# Editing a nanobody against a MafI family immunity protein

Our target was a MafI family immunity protein from Rathayibacter, possibly a single domain of it: MDKKLQALREQQLSDLLERTIGMMNPDQAQRVTDYLDHGEYALCLDQLAYELSEIDEPLPTNVIQTIVSLGTTMGLDPRSWQVLRSE

Our starting binder was a 115-residue nanobody: QVQLVESGGGLVQAGGSLRLSCAASGFRLRLLDTYWYRQAPGKEREWVAAIYAGDGGTEYADSVKGRFTISRDNAKNTVYLQMNSLKPEDTAVYYCYVKMKSDYWGQGTQVTVSA

In silico complex, binder last:
Amino acid sequence: MDKKLQALREQQLSDLLERTIGMMNPDQAQRVTDYLDHGEYALCLDQLAYELSEIDEPLPTNVIQTIVSLGTTMGLDPRSWQVLRSE
Amino acid sequence: QVQLVESGGGLVQAGGSLRLSCAASGFRLRLLDTYWYRQAPGKEREWVAAIYAGDGGTEYADSVKGRFTISRDNAKNTVYLQMNSLKPEDTAVYYCYVKMKSDYWGQGTQVTVSA
Repeated sequence: MDKKLQALREQQLSDLLERTIGMMNPDQAQRVTDYLDHGEYALCLDQLAYELSEIDEPLPTNVIQTIVSLGTTMGLDPRSWQVLRSE
Repeated sequence: QVQLVESGGGLVQAGGSLRLSCAASGFRLRLLDTYWYRQAPGKEREWVAAIYAGDGGTEYADSVKGRFTISRDNAKNTVYLQMNSLKPEDTAVYYCYVKMKSDYWGQGTQVTVSA
């Protein structure tokens, strides 16, 4: 992955995490941020979608749309986010 | 496991300076709003300063504005509180705080400012 794409992925995932981290407990957030800290952006997004799926309440629609858009752009398997429920 | 560990407190004469640190483990402070609170004996815990996620915008209580500076070192996952021109009324236990799904507080560090 070239440096420009790496920087873009870092920014995209950091922005998404800023919007969602308050919805998670620290253990959930740690699992996600560990992937981000090691440059594992696909795993980071997959883990985030999983941790958000564990929340008992619906997610804001814009959060789900951002996950879908980023996952699609990264060419990831949509099974990671298809279970997410919007409000 | 999530931990916030404050350090840097101590005894200092009025007019002096101290630098408090809040080292975090288990999550990245750059993704969270981080707050300093303080609690003096017999008083309620009060907000002192905040540094926000992302670009690191800051905010201060009126009682410390111009004297205290909050900052963050993302590489060290640490938030600082530089306290200058200290006054006896700044004497308190200082706490680092973040809010996720739950509230997370450090154990606190004692700051004592002698006349």

Nobody measured binding here; every structure and outcome you will meet came from a structure prediction model. Residues are numbered sequentially along each chain, without an antibody numbering scheme.

The site lay mostly on helices, between the target's E10 and D37, with a short loop at M24 and N25. It offered acidic side chains, including E18 and D37, and greasy ones, including L17, I21 and P26.

At the start, the binder's CDR1 paired R28 with target D37 and hydrogen-bonded R30 to target S14, while its L31 and L32 met target I21. In CDR2, A53 rested against target E18. In CDR3, M100 covered target I21 and P26, and the backbone of K101 hydrogen-bonded to that of target G22 and M24. Binder V2 and Y104 also leaned on target P26.

## 1. L31M/Y104K

In the L31M/Y104K variant, the binder's predicted hold on the target was stronger. Leucine 31 had sat against target L17, I21 and T33. Methionine, longer and more flexible, kept L17 and I21, gave up T33 and reached S14 and E18. Lysine 104 lost the tyrosine's contact with target P26 and found no lasting replacement.

Meanwhile, binder R28 gained a salt bridge to target E10, a hydrogen bond to S14 and packing against L36, while binder A53 left target E18 and M100 left I21. The gain may have come from a better-seated CDR1, though we cannot divide the credit. Both edits went into the running best.

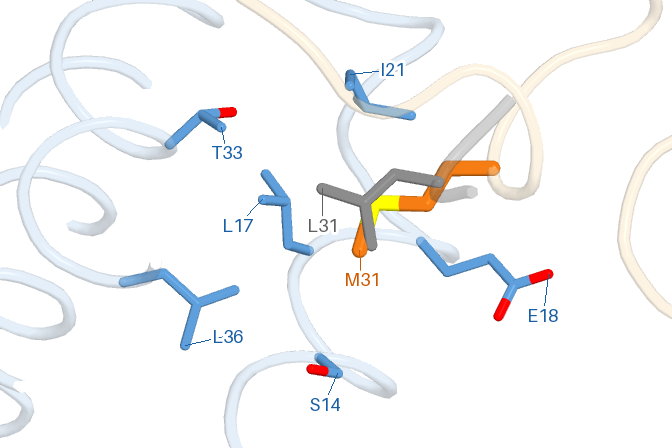
L31M beside target S14, L17, E18, I21, T33 and L36, with the old side chain gray, the new one orange and target residues blue. The close-ups each come from a single predicted structure, whose polar contacts are dashed; the discussion ignores those that don't recur across predictions.

## 2. M100L/K101P

Carrying M100L/K101P, the binder was predicted to attach far less firmly. The model could no longer place it with confidence, so we can reason only from the old contacts. Binder M100 had lain on target P26, and K101 had bonded backbone to backbone with target G22 and M24. Proline has no amide hydrogen to donate and restricts the chain, so it may have spoiled that pairing.

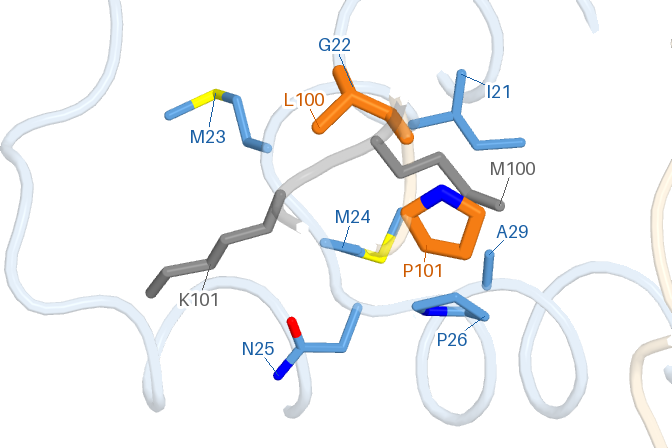
M100L and K101P, laid onto the earlier pose, near target I21 through P26.

## 3. F27S/M100L

Given F27S/M100L, the variant was expected to fall far short of the running best, and its position on the target was uncertain. Binder F27 had only grazed target I21 and T33, but a large ring can support its own loop in a way serine cannot. M100L, which put a branched side chain by target P26, was shared with the previous variant, making it a suspect without convicting it.

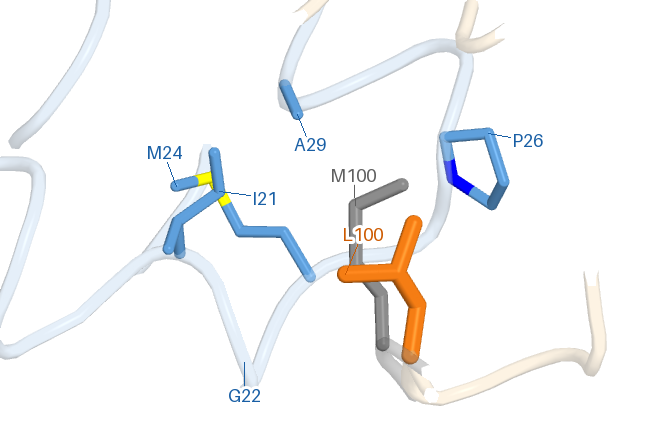
M100L, laid onto the earlier pose, near target I21, P26 and A29.

## 4. G54R/K101I

The predicted affinity of G54R/K101I marked a steep decline from the running best, with no reliable docking. Binder G54 had just brushed target E18. You might expect arginine to suit that acid, but glycine allows tight turns and close approaches that other residues resist. At binder 101, isoleucine branches right beside the backbone, which could have hindered pairing with target G22 and M24.

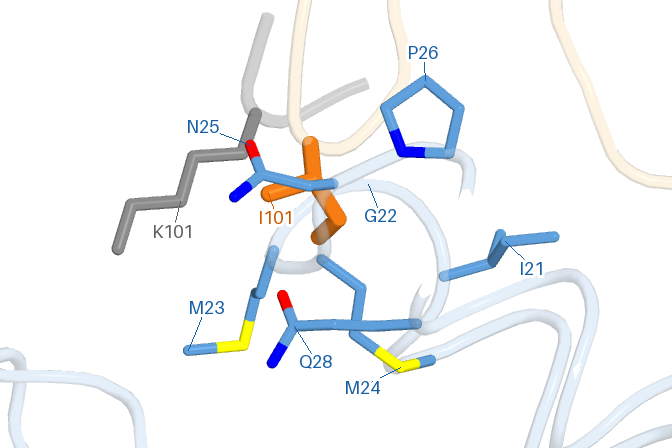
K101I, laid onto the earlier pose, near target G22, M23, M24 and N25.

## 5. F27I/L32I

With F27I/L32I, the binder's modelled hold was weaker, although it still docked. Isoleucine 27 packed against target I21, which the phenylalanine had only skimmed, and isoleucine 32 kept the leucine's contact with that same residue. Binder A53 regained target E18, but binder R28 lost its hydrogen bond to target S14. These small shifts do not clearly explain the decline, and the edits were dropped.

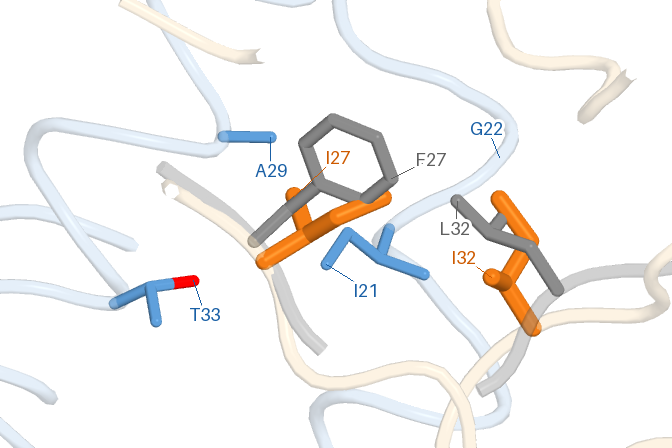
F27I and L32I near target I21, A29 and T33.

## 6. M100I/S102Y

Carrying M100I/S102Y, the binder was expected to attach much less firmly, and no dependable complex emerged. Isoleucine kept binder position 100 greasy but lacked methionine's flexible reach toward target P26. Binder S102 had sat at the edge of target N25 and P26, where a tyrosine ring may have been too bulky.

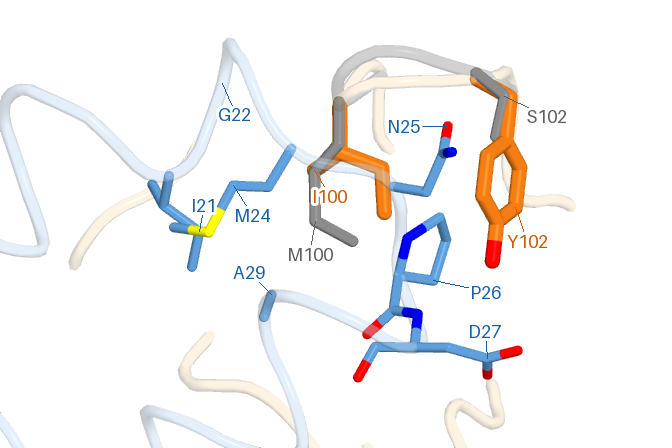
M100I and S102Y, laid onto the earlier pose, near target I21, N25 and P26.

## 7. F27Y/R28K

Given F27Y/R28K, predicted binding fell well below the running best, and the placement became doubtful. Both edits look conservative. But binder R28 had bridged target E10 and D37, hydrogen-bonded to S14 and lain against L36. Lysine keeps the charge while losing the broad guanidinium group that can engage several partners. Tyrosine 27 also added a hydroxyl, possibly unwelcome near target I21.

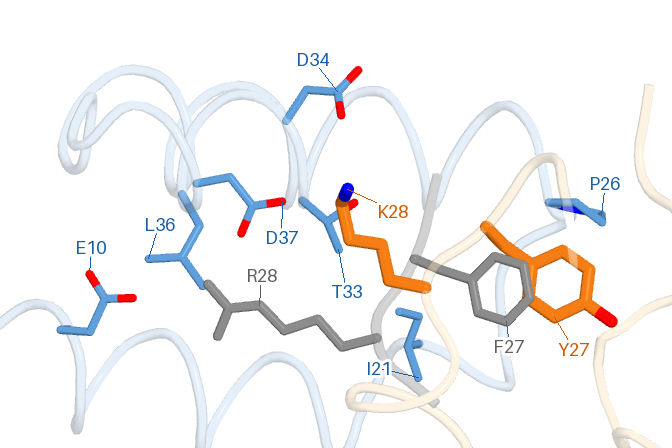
F27Y and R28K near target E10, I21, T33, L36 and D37.

## 8. R30K/K101R

For R30K/K101R, the predicted affinity was an improvement over the running best. Arginine 101 preserved the backbone bonds to target G22 and M24, kept the packing along M23, M24 and N25, and reached on to target I55. Binder R30 had by now formed a salt bridge with target E18, which lysine only brushed, and binder R28 lost its hydrogen bond to target S14.

So the prediction improved even as polar contacts disappeared. The longer reach at 101 is one possible reason, but neither edit was tested alone. Both were carried forward.

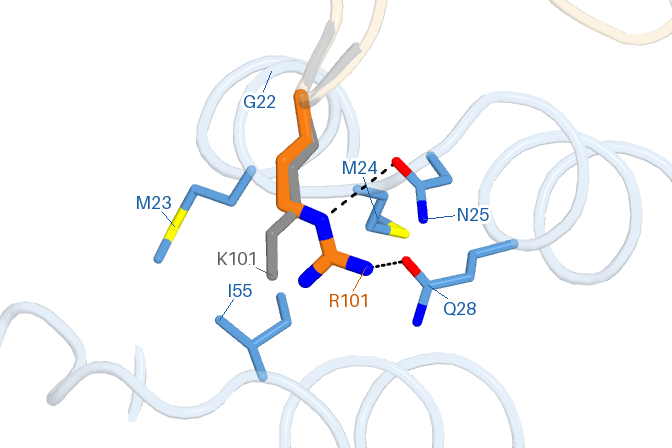
K101R near target G22, M23, M24, N25 and I55.

## 9. G26V/F27Y/R101P

In the G26V/F27Y/R101P variant, the computed hold was far weaker, with no trustworthy binding position. Binder G26 had been in glancing contact with target A29, Q30 and T33, where valine may not have fitted. Tyrosine again replaced binder F27, and proline again removed the amide hydrogen at 101, beside target G22 and M24. Any of these could have been responsible.

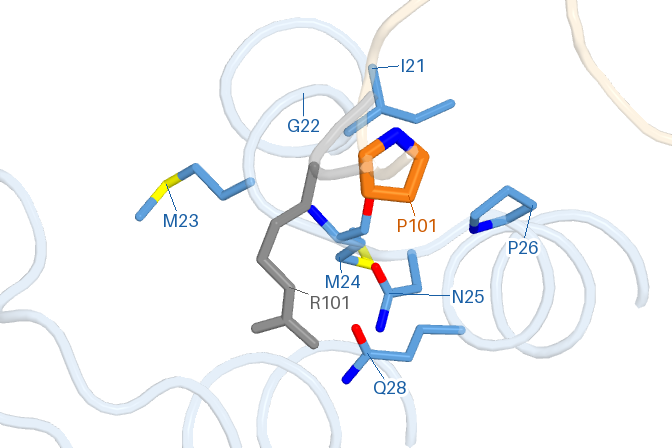
R101P, laid onto the earlier pose, near target G22, M23, M24 and N25.

## 10. F27R/L32N/G54S

Carrying F27R/L32N/G54S, the binder was predicted to attach far more loosely, and the model could not settle on a complex. Binder L32 had packed against target I21, with F27 nearby. Arginine and asparagine brought charged and polar groups toward that hydrocarbon side chain, which offers them no hydrogen bonds. Serine also replaced the glycine next to target E18.

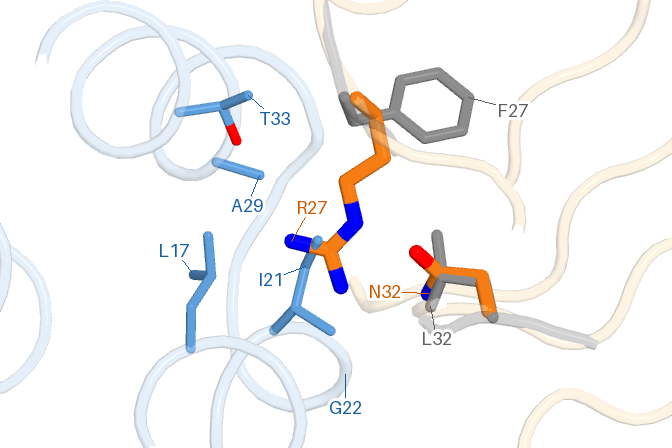
F27R and L32N, laid onto the earlier pose, near target L17, I21 and T33.

## 11. M100T/R101V

Given M100T/R101V, the variant was expected to trail the running best by a wide margin, and its docking was unreliable. In the running best, binder M100 touched both target I21 and P26, and R101 stretched along the target's loop to I55. Threonine and valine, both short and branched near the backbone, probably could not cover the same surface.

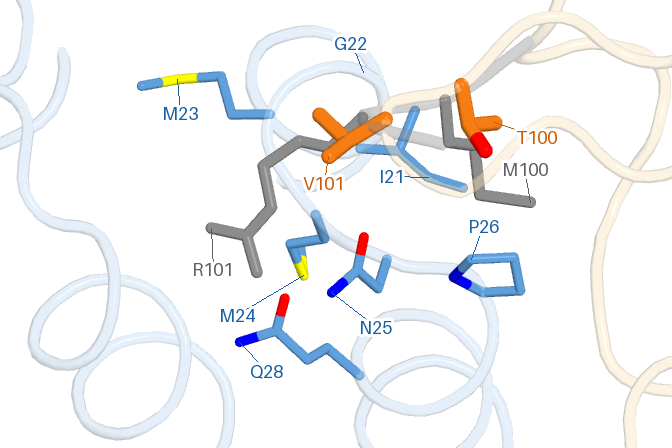
M100T and R101V, laid onto the earlier pose, near target I21 through P26.

## 12. L32S/G54L

The predicted affinity of L32S/G54L dropped sharply from the running best, leaving no convincing arrangement of the two proteins. Serine removed most of the greasy side chain that binder L32 had set against target I21. Leucine added bulk at binder 54, beside the charged target E18. Lost packing, new crowding or both could account for the result.

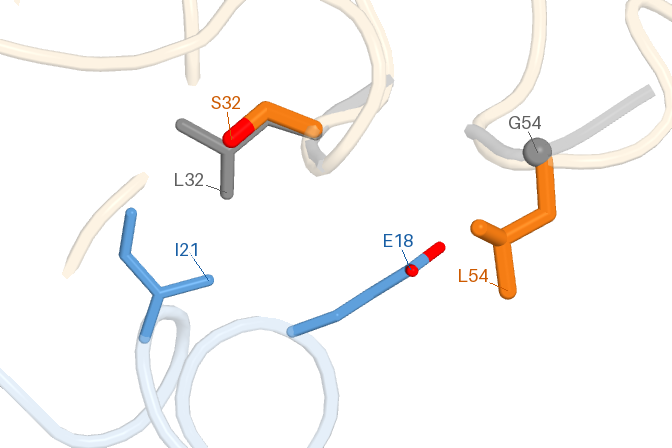
L32S and G54L, laid onto the earlier pose, near target E18 and I21.

## 13. G26S/R28T/R101D

With G26S/R28T/R101D, the binder's predicted grip was much weaker, and its placement was unresolved. Threonine 28 could not replace the salt bridges to target E10 and D37. Aspartate 101 put a short, negative side chain where a long, positive one had followed target M23, M24 and N25. On an acidic target, that shift in charge was plausibly costly, and it obscured any effect of serine 26 near target T33.

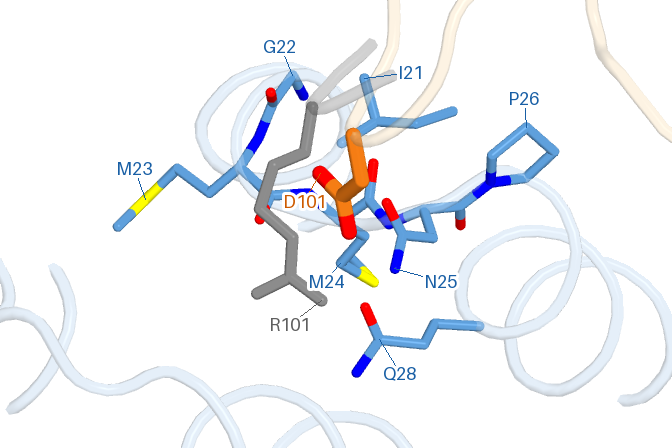
R101D, laid onto the earlier pose, near target G22, M23, M24 and N25.

## 14. G54E/S102Y

Carrying G54E/S102Y, the binder was modelled as attaching far less firmly, in no well-defined position. Glutamate 54 would have brought a negative charge close to target E18, inviting repulsion. Tyrosine 102 again put a large ring where serine had only skirted target N25 and P26. Neither old residue had made much contact, but that did not necessarily mean there was room to spare.

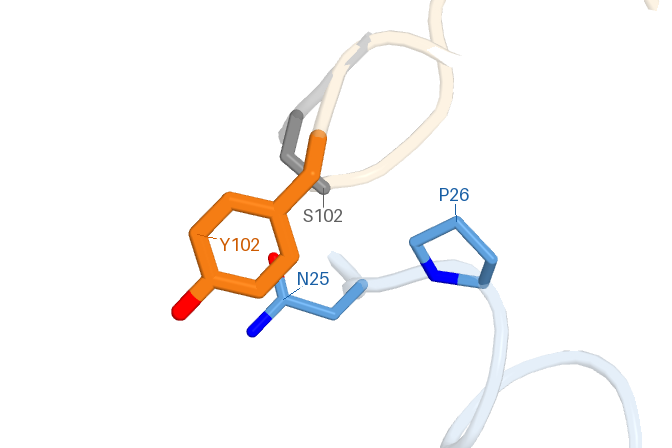
S102Y, laid onto the earlier pose, near target N25 and P26.

## 15. M31W/R101K/K104L

Given M31W/R101K/K104L, the variant was expected to surpass the running best by a wide margin. Tryptophan 31 kept methionine's contacts with target S14, L17, E18 and I21 and extended to T33 and L36. It also hydrogen-bonded to target S14, including its backbone. That chemistry suited the spot: a broad ring for the greasy surface, with an NH group for its polar edge.

Around it, the backbone of binder G26 gained a hydrogen bond to target T33, the backbone of G54 gained one to target E18, and A53 packed on E18 again. Lysine 101 gave up target I55 but kept the backbone pairing, while leucine 104, like the lysine before it, made no stable contact. Tryptophan is the likeliest source of the gain, though it was not isolated. All three edits entered the running best.

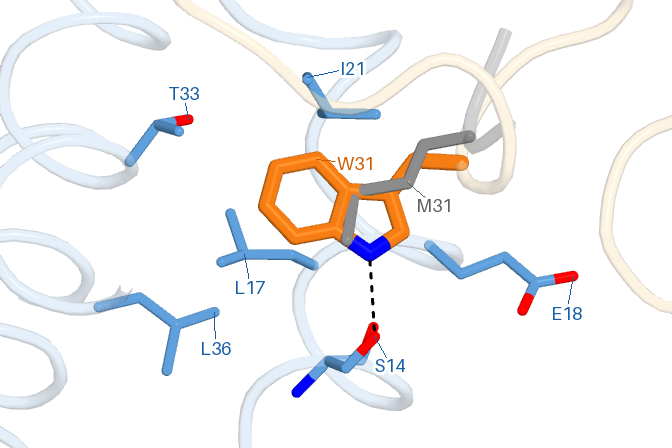
M31W beside target S14, L17, E18, I21, T33 and L36.

## 16. R28T/K101N

For R28T/K101N, predicted affinity declined steeply from the running best, and the model lost confidence in the complex. Threonine lacked the charge and length with which binder R28 had joined target E10 and D37. Asparagine 101 could in principle keep the backbone bonds, but had less chain to lay along target M23, M24 and N25. The tryptophan at binder 31 evidently did not make up for the pair.

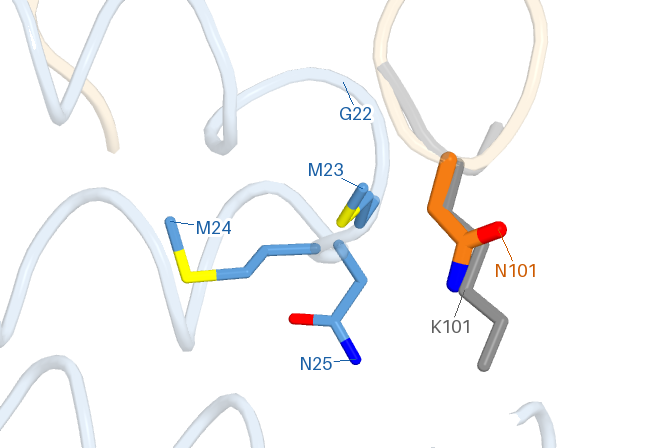
K101N near target G22, M23, M24 and N25.

## 17. R28I/A53G

In the R28I/A53G variant, the predicted hold was far weaker, with no secure placement. Isoleucine 28 might have packed against target L36, but it offered nothing to the acids E10 and D37. Glycine 53 removed the methyl group that had rested on target E18, and may have loosened CDR2.

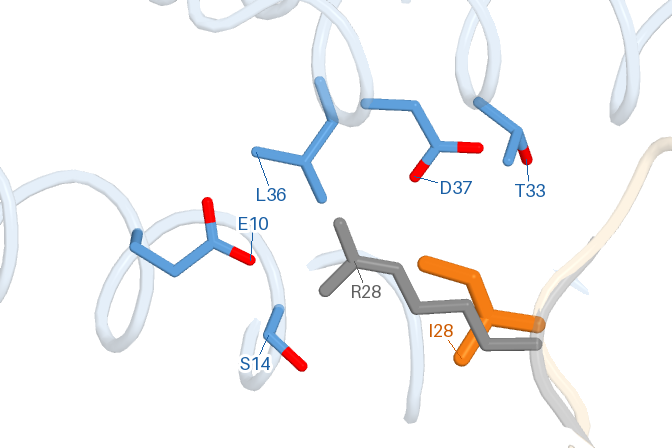
R28I, laid onto the earlier pose, near target E10, L36 and D37.

## 18. G26Y/S102M

Carrying G26Y/S102M, the binder was expected to attach much less firmly, and its orientation was uncertain. The backbone of binder G26 had been hydrogen-bonding to target T33, and a tyrosine may have disturbed that close approach. Methionine also enlarged binder 102, where serine had made only slight contact with target P26.

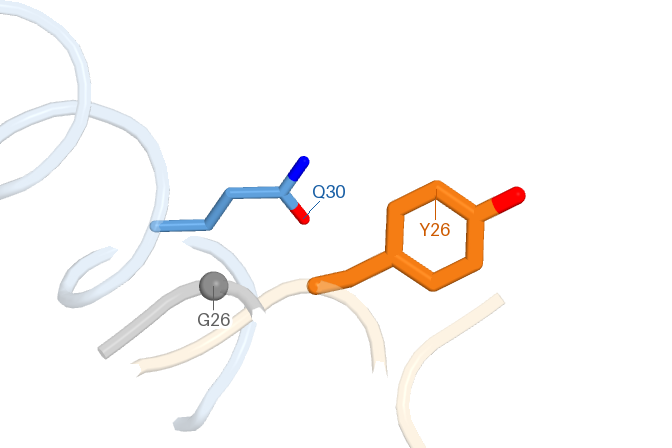
G26Y near target Q30.

## 19. R28H/K101V

Given R28H/K101V, the variant was predicted to fall far behind the running best, without a credible docked position. Histidine is shorter than arginine and mostly uncharged at neutral pH, so it was probably a poor partner for target E10 and D37. Valine 101 again put a short, branched side chain against the target's loop at M23, M24 and N25.

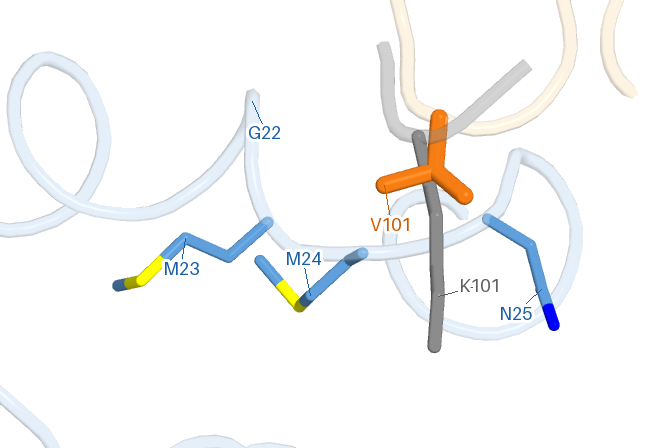
K101V, laid onto the earlier pose, near target G22, M23, M24 and N25.

## What this target wants from a binder

The best design overall was variant 15: QVQLVESGGGLVQAGGSLRLSCAASGFRLKWLDTYWYRQAPGKEREWVAAIYAGDGGTEYADSVKGRFTISRDNAKNTVYLQMNSLKPEDTAVYYCYVKMKSDLWGQGTQVTVSA

It differed from the start by R30K/L31W/Y104L and was predicted to bind far better, with a confidently modelled interface.

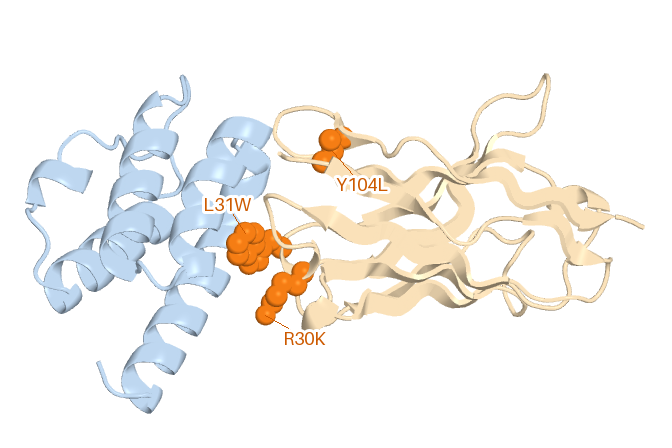
The final complex, with the target pale blue, the binder pale orange and the side chains that differ from the start as orange spheres.

The predictions favored a large aromatic residue at binder 31, with tryptophan filling the surface around target L17, I21 and L36 and hydrogen-bonding to S14. They favored arginine at 28, between target E10 and D37, and leucine at 32 and methionine at 100 against target I21, with the methionine also covering P26 and A29. At 101 they favored lysine or arginine, long and positive, with a backbone free to pair with target G22 and M24.

Small residues suited the close approaches: glycine at binder 26 by target T33, alanine at 53 and glycine at 54 by target E18, and serine at 102. Phenylalanine stayed at binder 27, while positions 30 and 104 accepted change.

Every variant came with several edits, so the warnings are inferences. The predictions argued against replacing binder R28, even with lysine, against proline, short or branched residues at 101, and against branching at 100. They also disfavored polar side chains facing target I21, and added bulk at binder 26, 54 and 102.